An antibody binding this site on RelE, the toxin of the RelEB toxin-antitoxin system from Pseudomonadota, had to meet two kinds of chemistry at once. Aromatic and aliphatic side chains lay among arginines, lysine and acidic residues, so covering the greasy surface also meant dealing with charges that are costly to strip of water.

The RelE sequence was: MLTVIETAMFRRYADAVWDDEERMEFVDFIAANPEAGDVIPGAAPLRKVRWAREGMGKRGGVRVIYFATLADGTVSLLIVYPKAKTEDLSPAFLRELRKMFKE

The starting Fv was: VH: QVQLQQWGAGLLKPSETLSLTCAVYGGSVSLQVWSWIRQPPGKGLEWIGEIESGEFINYNPSLKSRVTMSVDTSKNQFSLKVSSVTAADTAVYFCARLAETTNFIVVWGKGTTVTVSS VL: QSVLTQPPSASGTPGQRVSISCSGSSSNSGFNRVWWYQQLPGTAPKLLIFSNNKRPSGVPDRFSGSKSGTSASLAISGLRSEDEADYYCAAADSNTFDKVFGTGTKVTVL

In silico complex, binder last:
């Protein structure tokens, strides 16, 4: 089980899409399943994983962009957004996300 | 501490394009969420939109057909354009930044009064 | 489209407790967190409560927030004359990320 690092950007978007219990359920899942998401073509090592939201009312799923550093035992969560908001992030934006953690 | 300085034309005629700029000091404009909010005289706050890194953009659905926001990383600035203005667009316009510690809008510019003649 | 409805006004005498409600108008678009702002005349809004019930440094503990379901509340205990201001709730739509401010409440100290 890996250590999950939540970036400030991720927490900002997560606050909008999940209550605290839903967020922790995802965090526990990805900590145990760091390679559940697919590597994004052209944006390695970034991965994208889908996650269902349950609850009252009509809510769609979300997509989480993240990467895992297995040698360090960490999973870094970068952003989460509802499927209805956008289908894909642009290559330019994904490149900016990659720069954030190459340091 | 992040500080915001905003400017733009304060008096417009109907049908013109409103253009406002906000400069960011004490931090980078990159990978942060920047927002514009307006307040008509004597009325409440209206969120116009937000932008992160020029690509992840949200606009208020009631305004989206007329609004364009952009980020200029070389100048460390972000901007708002509202096309085809009418008297209903008369307001004080605020630029703002979403703070990491509160995960919502915290740093506000001083506001720019925009008047659209009737 | 999410709308946050607040009473247009609230009033009290010094020392009283005043509560301001903030209700979502659409059950299909929820919000998970509510923020509260105080706006004194002629100034930009100031963050008063974040993430439902947390206070930024420098905000007195007589200001408190709560949320239950689609409804949130700001309470001002020990009302003082300097609390006379406009108060706005705010939230982010969980499906669209659209931000919304409440309709605003003018608090008058009698």
């Amino acid at each position: 089980m890996l250590t999950v690092i939540e970036t400030a950007m991720f927490r900002r978007y997560a606050d909008a899409v999940w209550d605290d219990e839903e967020r922790m359920e995802f965090v526990d899942f990805i900590a145990a399943n760091p390679e559940a998401g697919d590597v994004i073509p052209g944006a390695a090592p970034l991965r994208k994983v889908r996650w269902a939201r349950e609850g009252m009312g009509k809510r769609g799923g979300v997509r989480v962009i993240y990467f895992a550093t297995l040698a360090d035992g960490t999973v870094s969560l970068l952003i989460v957004y509802p499927k209805a908001k956008t289908e894909d992030l642009s290559p330019a934006f994904l490149r900016e996300l990659r720069k954030m953690f190459k340091e | 501490q992040v500080q915001l300085q905003q400017w733009g034309a304060g008096l417009l005629k109907p049908s013109e394009t409103l253009s406002l700029t906000c400069a960011v000091y004490g931090g980078s404009v990159s990978l942060q969420v920047w927002s514009w909010i307006r307040q008509p005289p004597g009325k409440g706050l209206e969120w116009i939109g937000e932008i992160e890194s020029g690509e992840f953009i949200n606009y208020n659905p009631s305004l989206k057909s007329r609004v364009t926001m952009s980020v200029d990383t070389s100048k460390n600035q972000f901007s708002l354009k509202v096309s085809s203005v009418t008297a209903a667009d008369t307001a004080v316009y605020f630029c703002a930044r979403l703070a990491e510690t509160t995960n919502f809008i915290v740093v506000w510019g001083k506001g720019t009064t925009v008047t659209v003649s009737s | 489209q999410s709308v946050l409805t607040q009473p247009p006004s609230a009033s009290g005498t010094p020392g009283q407790r005043v509560s301001i409600s903030c209700s979502g108008s659409s059950s299909n678009s929820g919000f998970n967190r509510v923020w509260w702002y105080q706006q004194l005349p002629g100034t930009a809004p100031k963050l008063l409560i974040f993430s439902n019930n947390k206070r930024p440094s420098g905000v007195p503990d007589r200001f408190s927030g709560s949320k239950s379901g689609t409804s949130a509340s700001l309470a001002i205990s020990g009302l003082r004359s300097e609390d006379e201001a406009d108060y706005y709730c705010a939230a982010a739509d969980s499906n669209t990320f659209d931000k919304v401010f409440g309709t605003g409440t003018k608090v008058t100290v009698l």

All structures and effects on binding described here came from a structure prediction model, and none was measured at the bench. Numbering runs sequentially along each chain. Antibody residues are marked VH or VL, and unmarked ones belong to RelE. Each mutant was made from the working design, the best up to that point, and compared with it.

VH N103K ranked worse than the start. In CDR-H3, VH Asn103 had rested against Arg12 and Asp15 and hydrogen-bonded to the latter. The mutant could not be placed reliably, so it is only an inference that a positive charge near Arg12 cost more than Asp15 could repay.

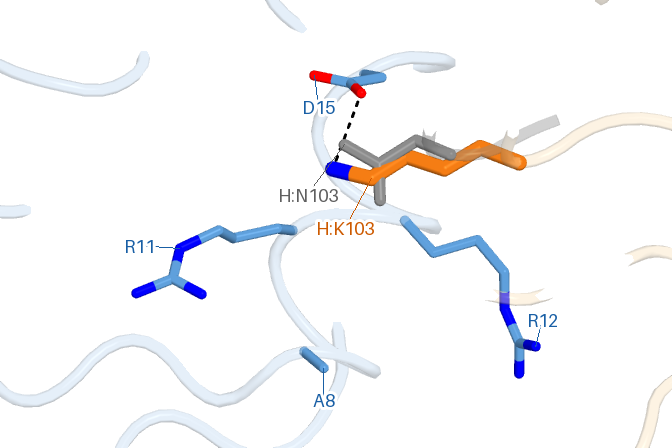
VH N103K near Arg12 and Asp15, with the old side chain gray, the new one orange and RelE residues blue. Only one of the repeated predictions is pictured each time, with dashes for its possible hydrogen bonds; the text follows the consensus of the predictions, so the two can differ.

VL S94D weakened predicted binding. VL Ser94, in CDR-L3, had hydrogen-bonded to Arg53 through its backbone. An acid beside an arginine looks reasonable, but there was no trustworthy structure to show why this one did not help.

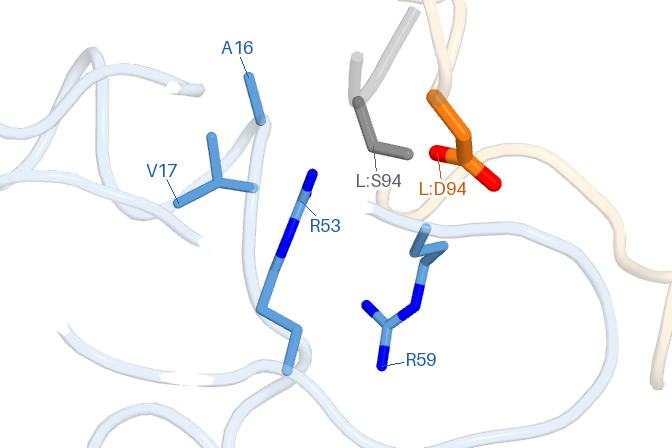
VL S94D laid onto the earlier design's pose, near Arg53 and Arg59.

VH N103P ranked better and became the working design. Proline gave up the hydrogen bond to Asp15 while still lying against that residue. Nearby, VH Thr101 gained contacts with Ala8 and Arg11 and a main-chain hydrogen bond with Arg12. Because proline restricts the backbone, it may have favored a loop shape that fitted this RelE helix.

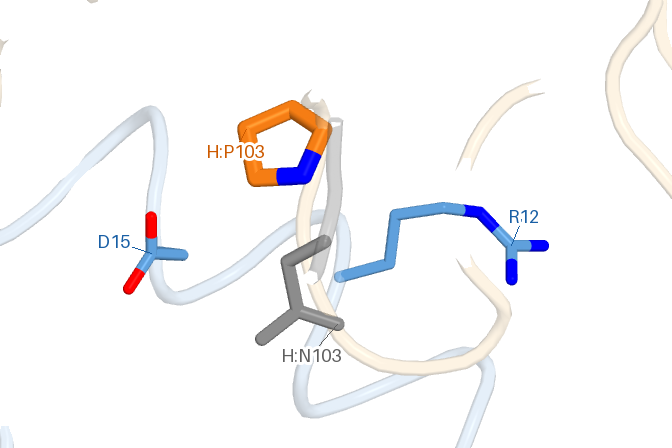
VH N103P beside Arg12 and Asp15, with the old binder laid onto the new pose.

With VH E52K+E100Q, predicted binding was far weaker. VH Glu52, in CDR-H2, had formed a salt bridge with Arg12 and a hydrogen bond to Tyr13, while VH Glu100 in CDR-H3 held Arg12 through its backbone. Reversing a charge beside that arginine was a plausible cause, but the edits came together and the mutant's geometry was uncertain.

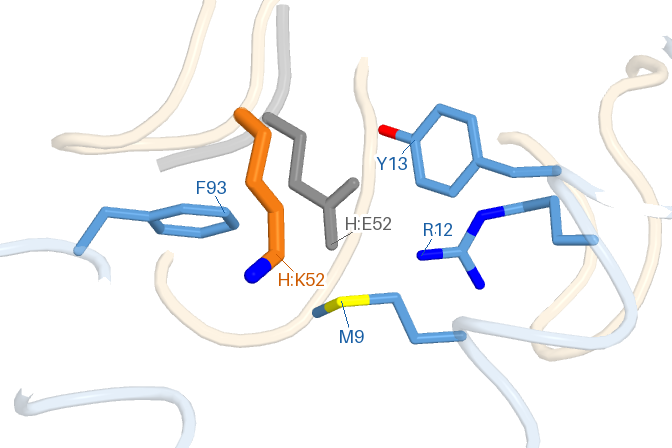
VH E52K laid onto the earlier design's pose, near Arg12 and Tyr13.

VH E52V ranked about the same and was not kept. Valine lost the bonds to Arg12 and Tyr13 and touched Phe93 instead. VH Phe56 also reached Phe93, and the backbone of VH Ala99 picked up Arg12, which apparently made up for the salt bridge.

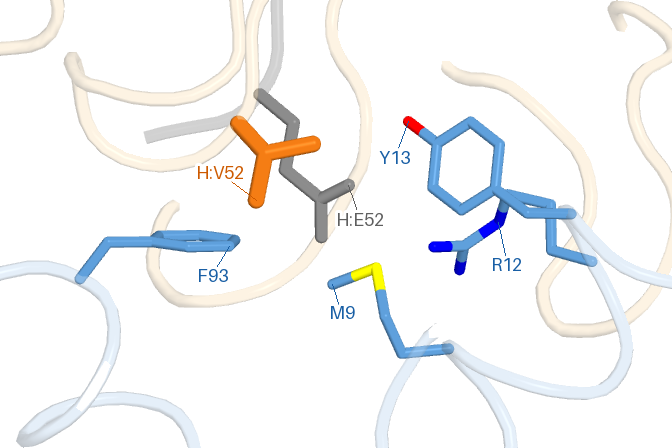
VH E52V among Met9, Arg12, Tyr13 and Phe93.

In CDR-L2, VL S51Y ranked worse. The serine had made no consistent contact, whereas tyrosine lay against Asp15 and hydrogen-bonded to it, and VH Phe56 gained Phe93. These added contacts did not explain the decline.

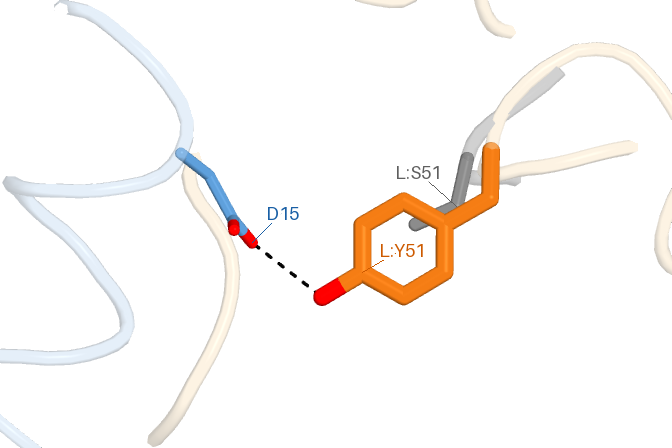
VL S51Y beside Asp15.

VH S53L strengthened predicted binding and was carried forward. This CDR-H2 serine had only grazed Phe93, but leucine settled against Met9, Phe93, Glu96 and Met100. Its neighbors adjusted: VH Glu55 exchanged a hydrogen bond to Ser90 for contact with Ala92, and VH Phe56 traded Tyr81 for Phe93. Covering a largely nonpolar patch with a nonpolar side chain probably supplied the gain.

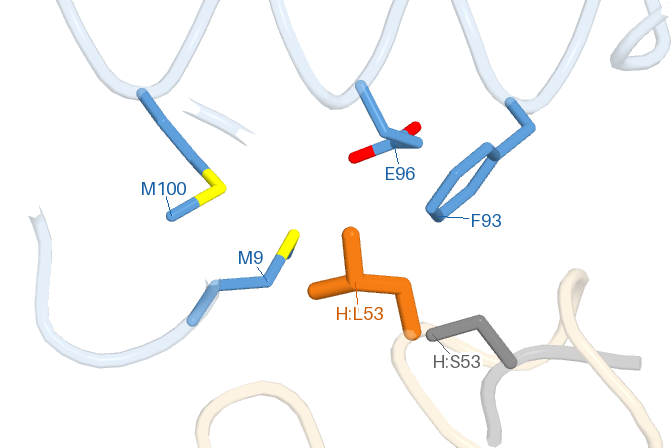
VH S53L with Met9, Phe93, Glu96 and Met100.

VH T102K + VL S94E ranked better, and both edits joined the working design. VH Thr102 had merely brushed Arg12 and Asp15, and the lysine formed a salt bridge with Asp15. VL Glu94 lost the serine's contact with Val17, kept the backbone bond to Arg53, and paired with both Arg53 and Arg59. Glutamate's extra methylene may have given it a reach that the earlier aspartate lacked, although neither edit could be credited alone.

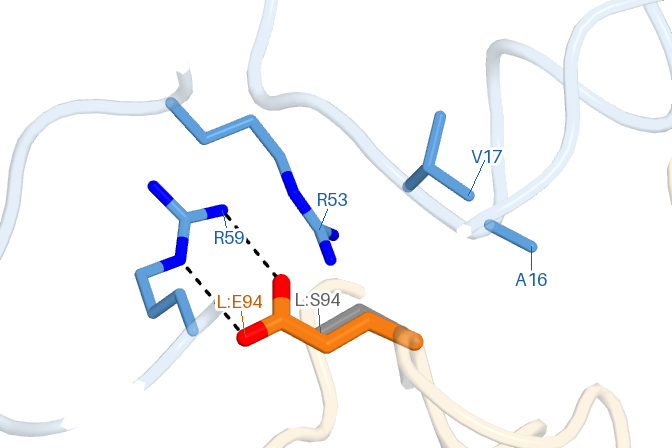
VL S94E with Val17, Arg53 and Arg59.

Predicted binding was weaker with VH E52S. The glutamate had by now been touching Met9 as well as bonding to Arg12 and Tyr13, whereas serine only skimmed Tyr13 and Phe93. VH Pro103 gained Ala16, but serine seemingly offered neither glutamate's charge pairing nor valine's nonpolar surface.

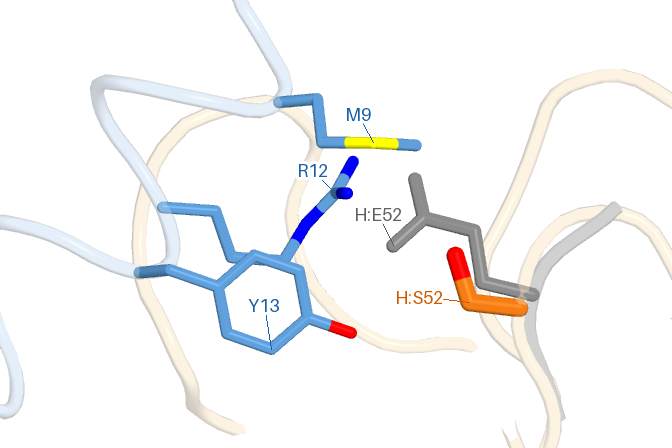
VH E52S beside Met9, Arg12 and Tyr13.

VH T101I+P103R ranked far worse. VH Thr101 had lain along Ala8 and Arg11, bonded to the Arg12 backbone, and VH Pro103 had rested on Asp15. No dependable pose emerged. Losing the proline and again putting a positive charge at VH position 103 may have hurt, though the isoleucine could also have contributed.

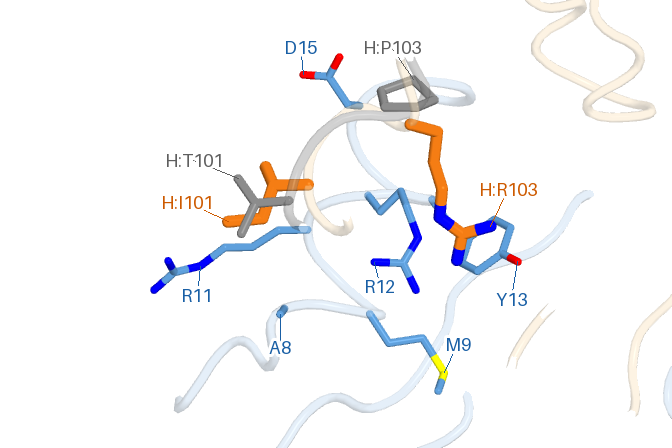
VH T101I+P103R laid onto the earlier design's pose, near Ala8, Arg11, Arg12 and Asp15.

VH F56L left predicted binding about the same, and the phenylalanine stayed. Its ring had reached from CDR-H2 to Tyr13, Ile79, Leu89 and Phe93, while leucine met Tyr81, Asp88 and Phe93. This broad patch seemed able to accept either hydrophobic shape.

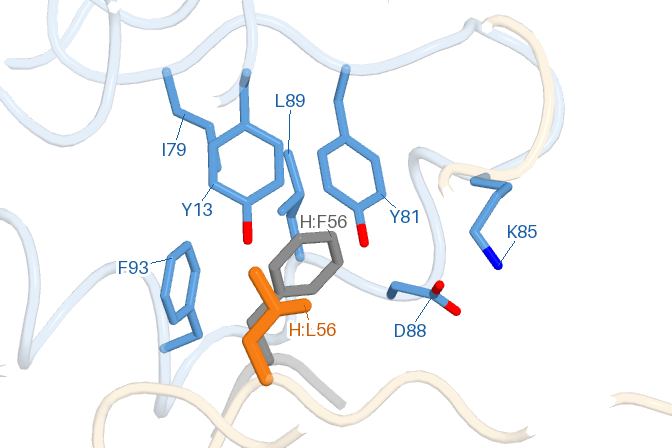
VH F56L among Tyr13, Ile79, Tyr81, Asp88, Leu89 and Phe93.

The VH E52L mutant ranked worse. Leucine contacted Met9, Tyr13 and Phe93 but could not keep the glutamate's polar bonds. As with valine, the VH Ala99 backbone took up Arg12, and CDR-H2 also regained Ser90 and Tyr81. Across the interface, however, VL Asn32 lost its hydrogen bond to the Ala16 backbone and VL Glu94 its salt bridge with Arg53. Leucine's bulk may have shifted the Fv, though valine had been tried in a different working design.

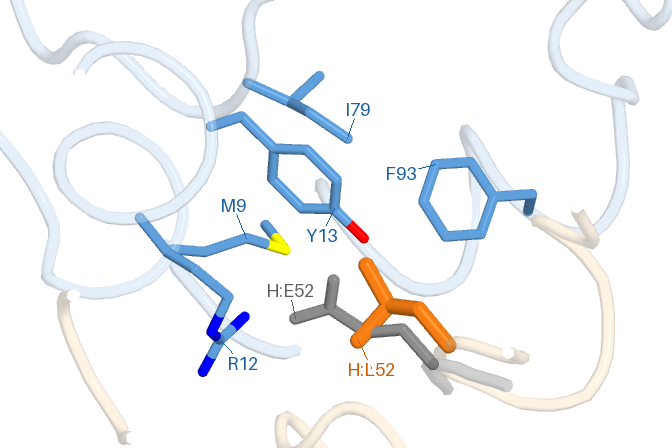
VH E52L with Met9, Arg12, Tyr13 and Phe93.

VL F97W made predicted binding far weaker. VL Phe97, in CDR-L3, had sat among Tyr13, Ala16, Val17, Tyr81, Pro82 and Lys85. Tryptophan kept all but Val17, yet the VH contacts rearranged: VH Glu52 lost Met9, VH Leu53 lost Phe93, and VH Leu31 gained Arg12 and Glu96. The larger ring may have fitted only by unsettling CDR-H2.

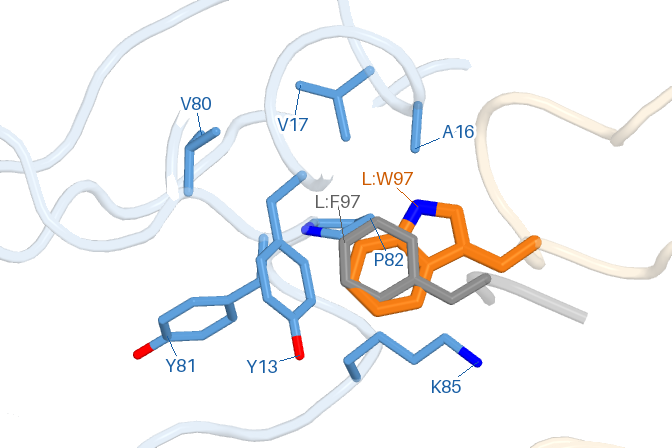
VL F97W among Tyr13, Ala16, Val17, Tyr81, Pro82 and Lys85.

VH L53F+K102F ranked worse. VH Phe53 kept Phe93 and Glu96 but lost the leucine's contacts with Met9 and Met100, while VH Phe102 could only lean on Asp15 where lysine had paired with it. A poorer fit, the missing salt bridge or both could have been responsible.

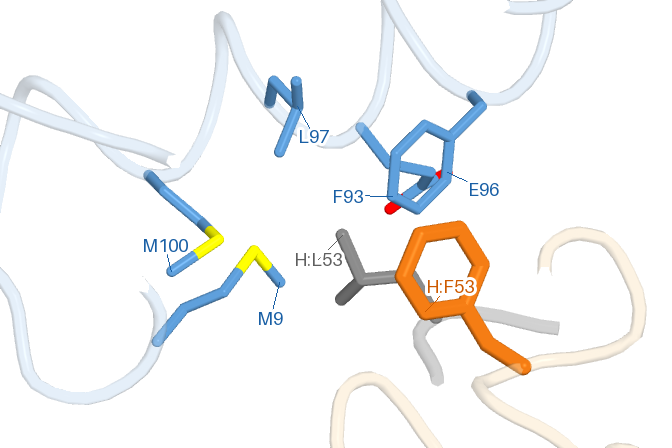
VH L53F with Met9, Phe93, Glu96 and Met100.

VH T101W gave weaker predicted binding. Tryptophan touched Ala8 and Arg11 as threonine had, but the main-chain hydrogen bond with Arg12 was absent. The big ring found no new partner and perhaps kept the loop from lying close to the helix.

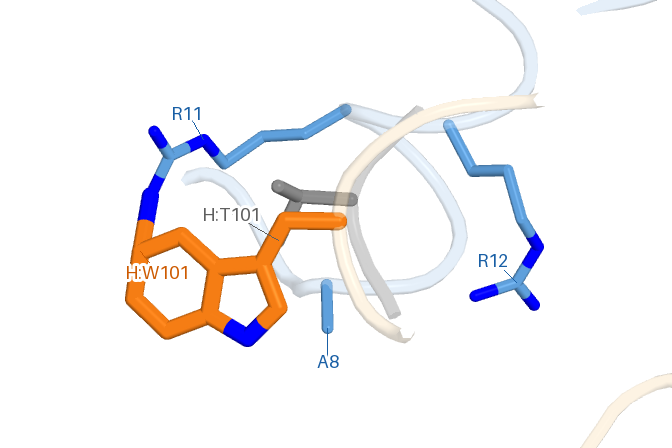
VH T101W beside Ala8, Arg11 and Arg12.

VL F97L ranked better and entered the working design. Of the phenylalanine's partners, leucine retained only Tyr13 and Pro82, while VH Asn58 gained contact with Lys85. Taken with the tryptophan result, this suggested a cramped spot where a smaller hydrophobic side chain let the surrounding loops seat more easily.

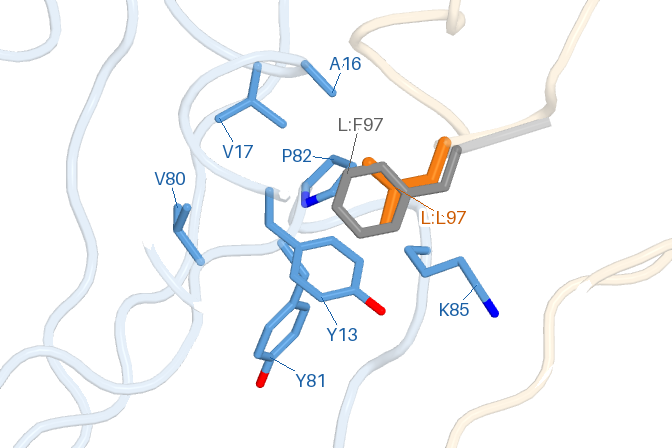
VL F97L among Tyr13, Ala16, Val17, Tyr81, Pro82 and Lys85.

For VH E100W + VL T96E, predicted binding was far weaker. VH Glu100 had bonded to Arg12 through its backbone, and VL Thr96 in CDR-L3 had been at the fringe of Pro82 and Lys85. Without a reliable placement, the effect of the bulky ring could not be separated from that of the new charge.

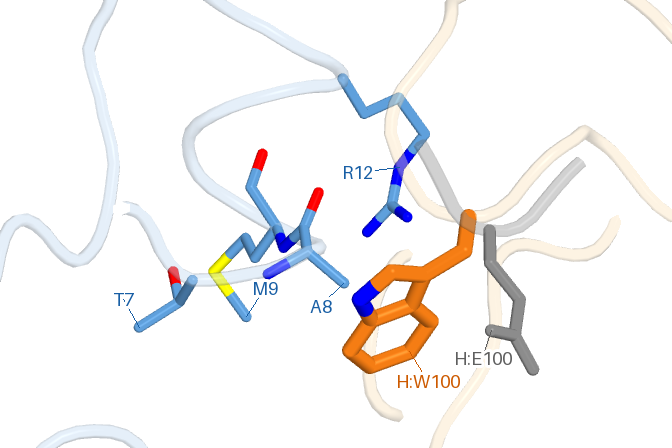
VH E100W laid onto the earlier design's pose, near Thr7, Ala8, Met9 and Arg12.

The best design overall carried VH S53L+T102K+N103P and VL S94E+F97L. It ranked far better than the start, and its interface was predicted with confidence.

Its sequence was: VH: QVQLQQWGAGLLKPSETLSLTCAVYGGSVSLQVWSWIRQPPGKGLEWIGEIELGEFINYNPSLKSRVTMSVDTSKNQFSLKVSSVTAADTAVYFCARLAETKPFIVVWGKGTTVTVSS VL: QSVLTQPPSASGTPGQRVSISCSGSSSNSGFNRVWWYQQLPGTAPKLLIFSNNKRPSGVPDRFSGSKSGTSASLAISGLRSEDEADYYCAAADENTLDKVFGTGTKVTVL

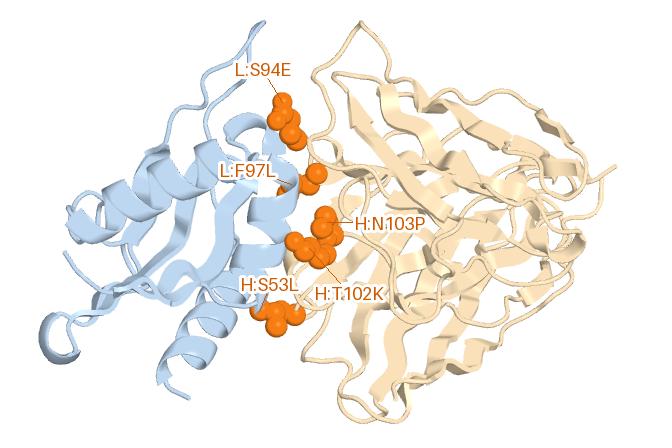
The final complex, with RelE pale blue, the Fv pale orange and side chains that differ from the start as orange spheres.

On the nonpolar part of this site, the predictions favored hydrophobic side chains of fitting size: leucine at VH 53 against Met9 and Phe93, phenylalanine or leucine at VH 56, and leucine at VL 97 against Tyr13 and Pro82. Along the helix bearing Arg12 and Asp15, they favored threonine at VH 101, proline at VH 103 and glutamate at VH 52, where only valine matched it among the replacements tried. Complementary charges were favored as a pair of edits, lysine at VH 102 facing Asp15 and glutamate at VL 94 facing Arg53 and Arg59, alongside the unchanged VL Arg33, which bridged Asp15 and Asp20.

The predictions argued against tryptophan at VL 97 or VH 101, serine or leucine at VH 52, a positive charge at VH 103, aspartate at VL 94 and tyrosine at VL 51. Both mutants that replaced VH Glu100 also fared badly, though each carried another edit. Overall, fit and well-placed charge appeared to matter more than how much of RelE a side chain touched.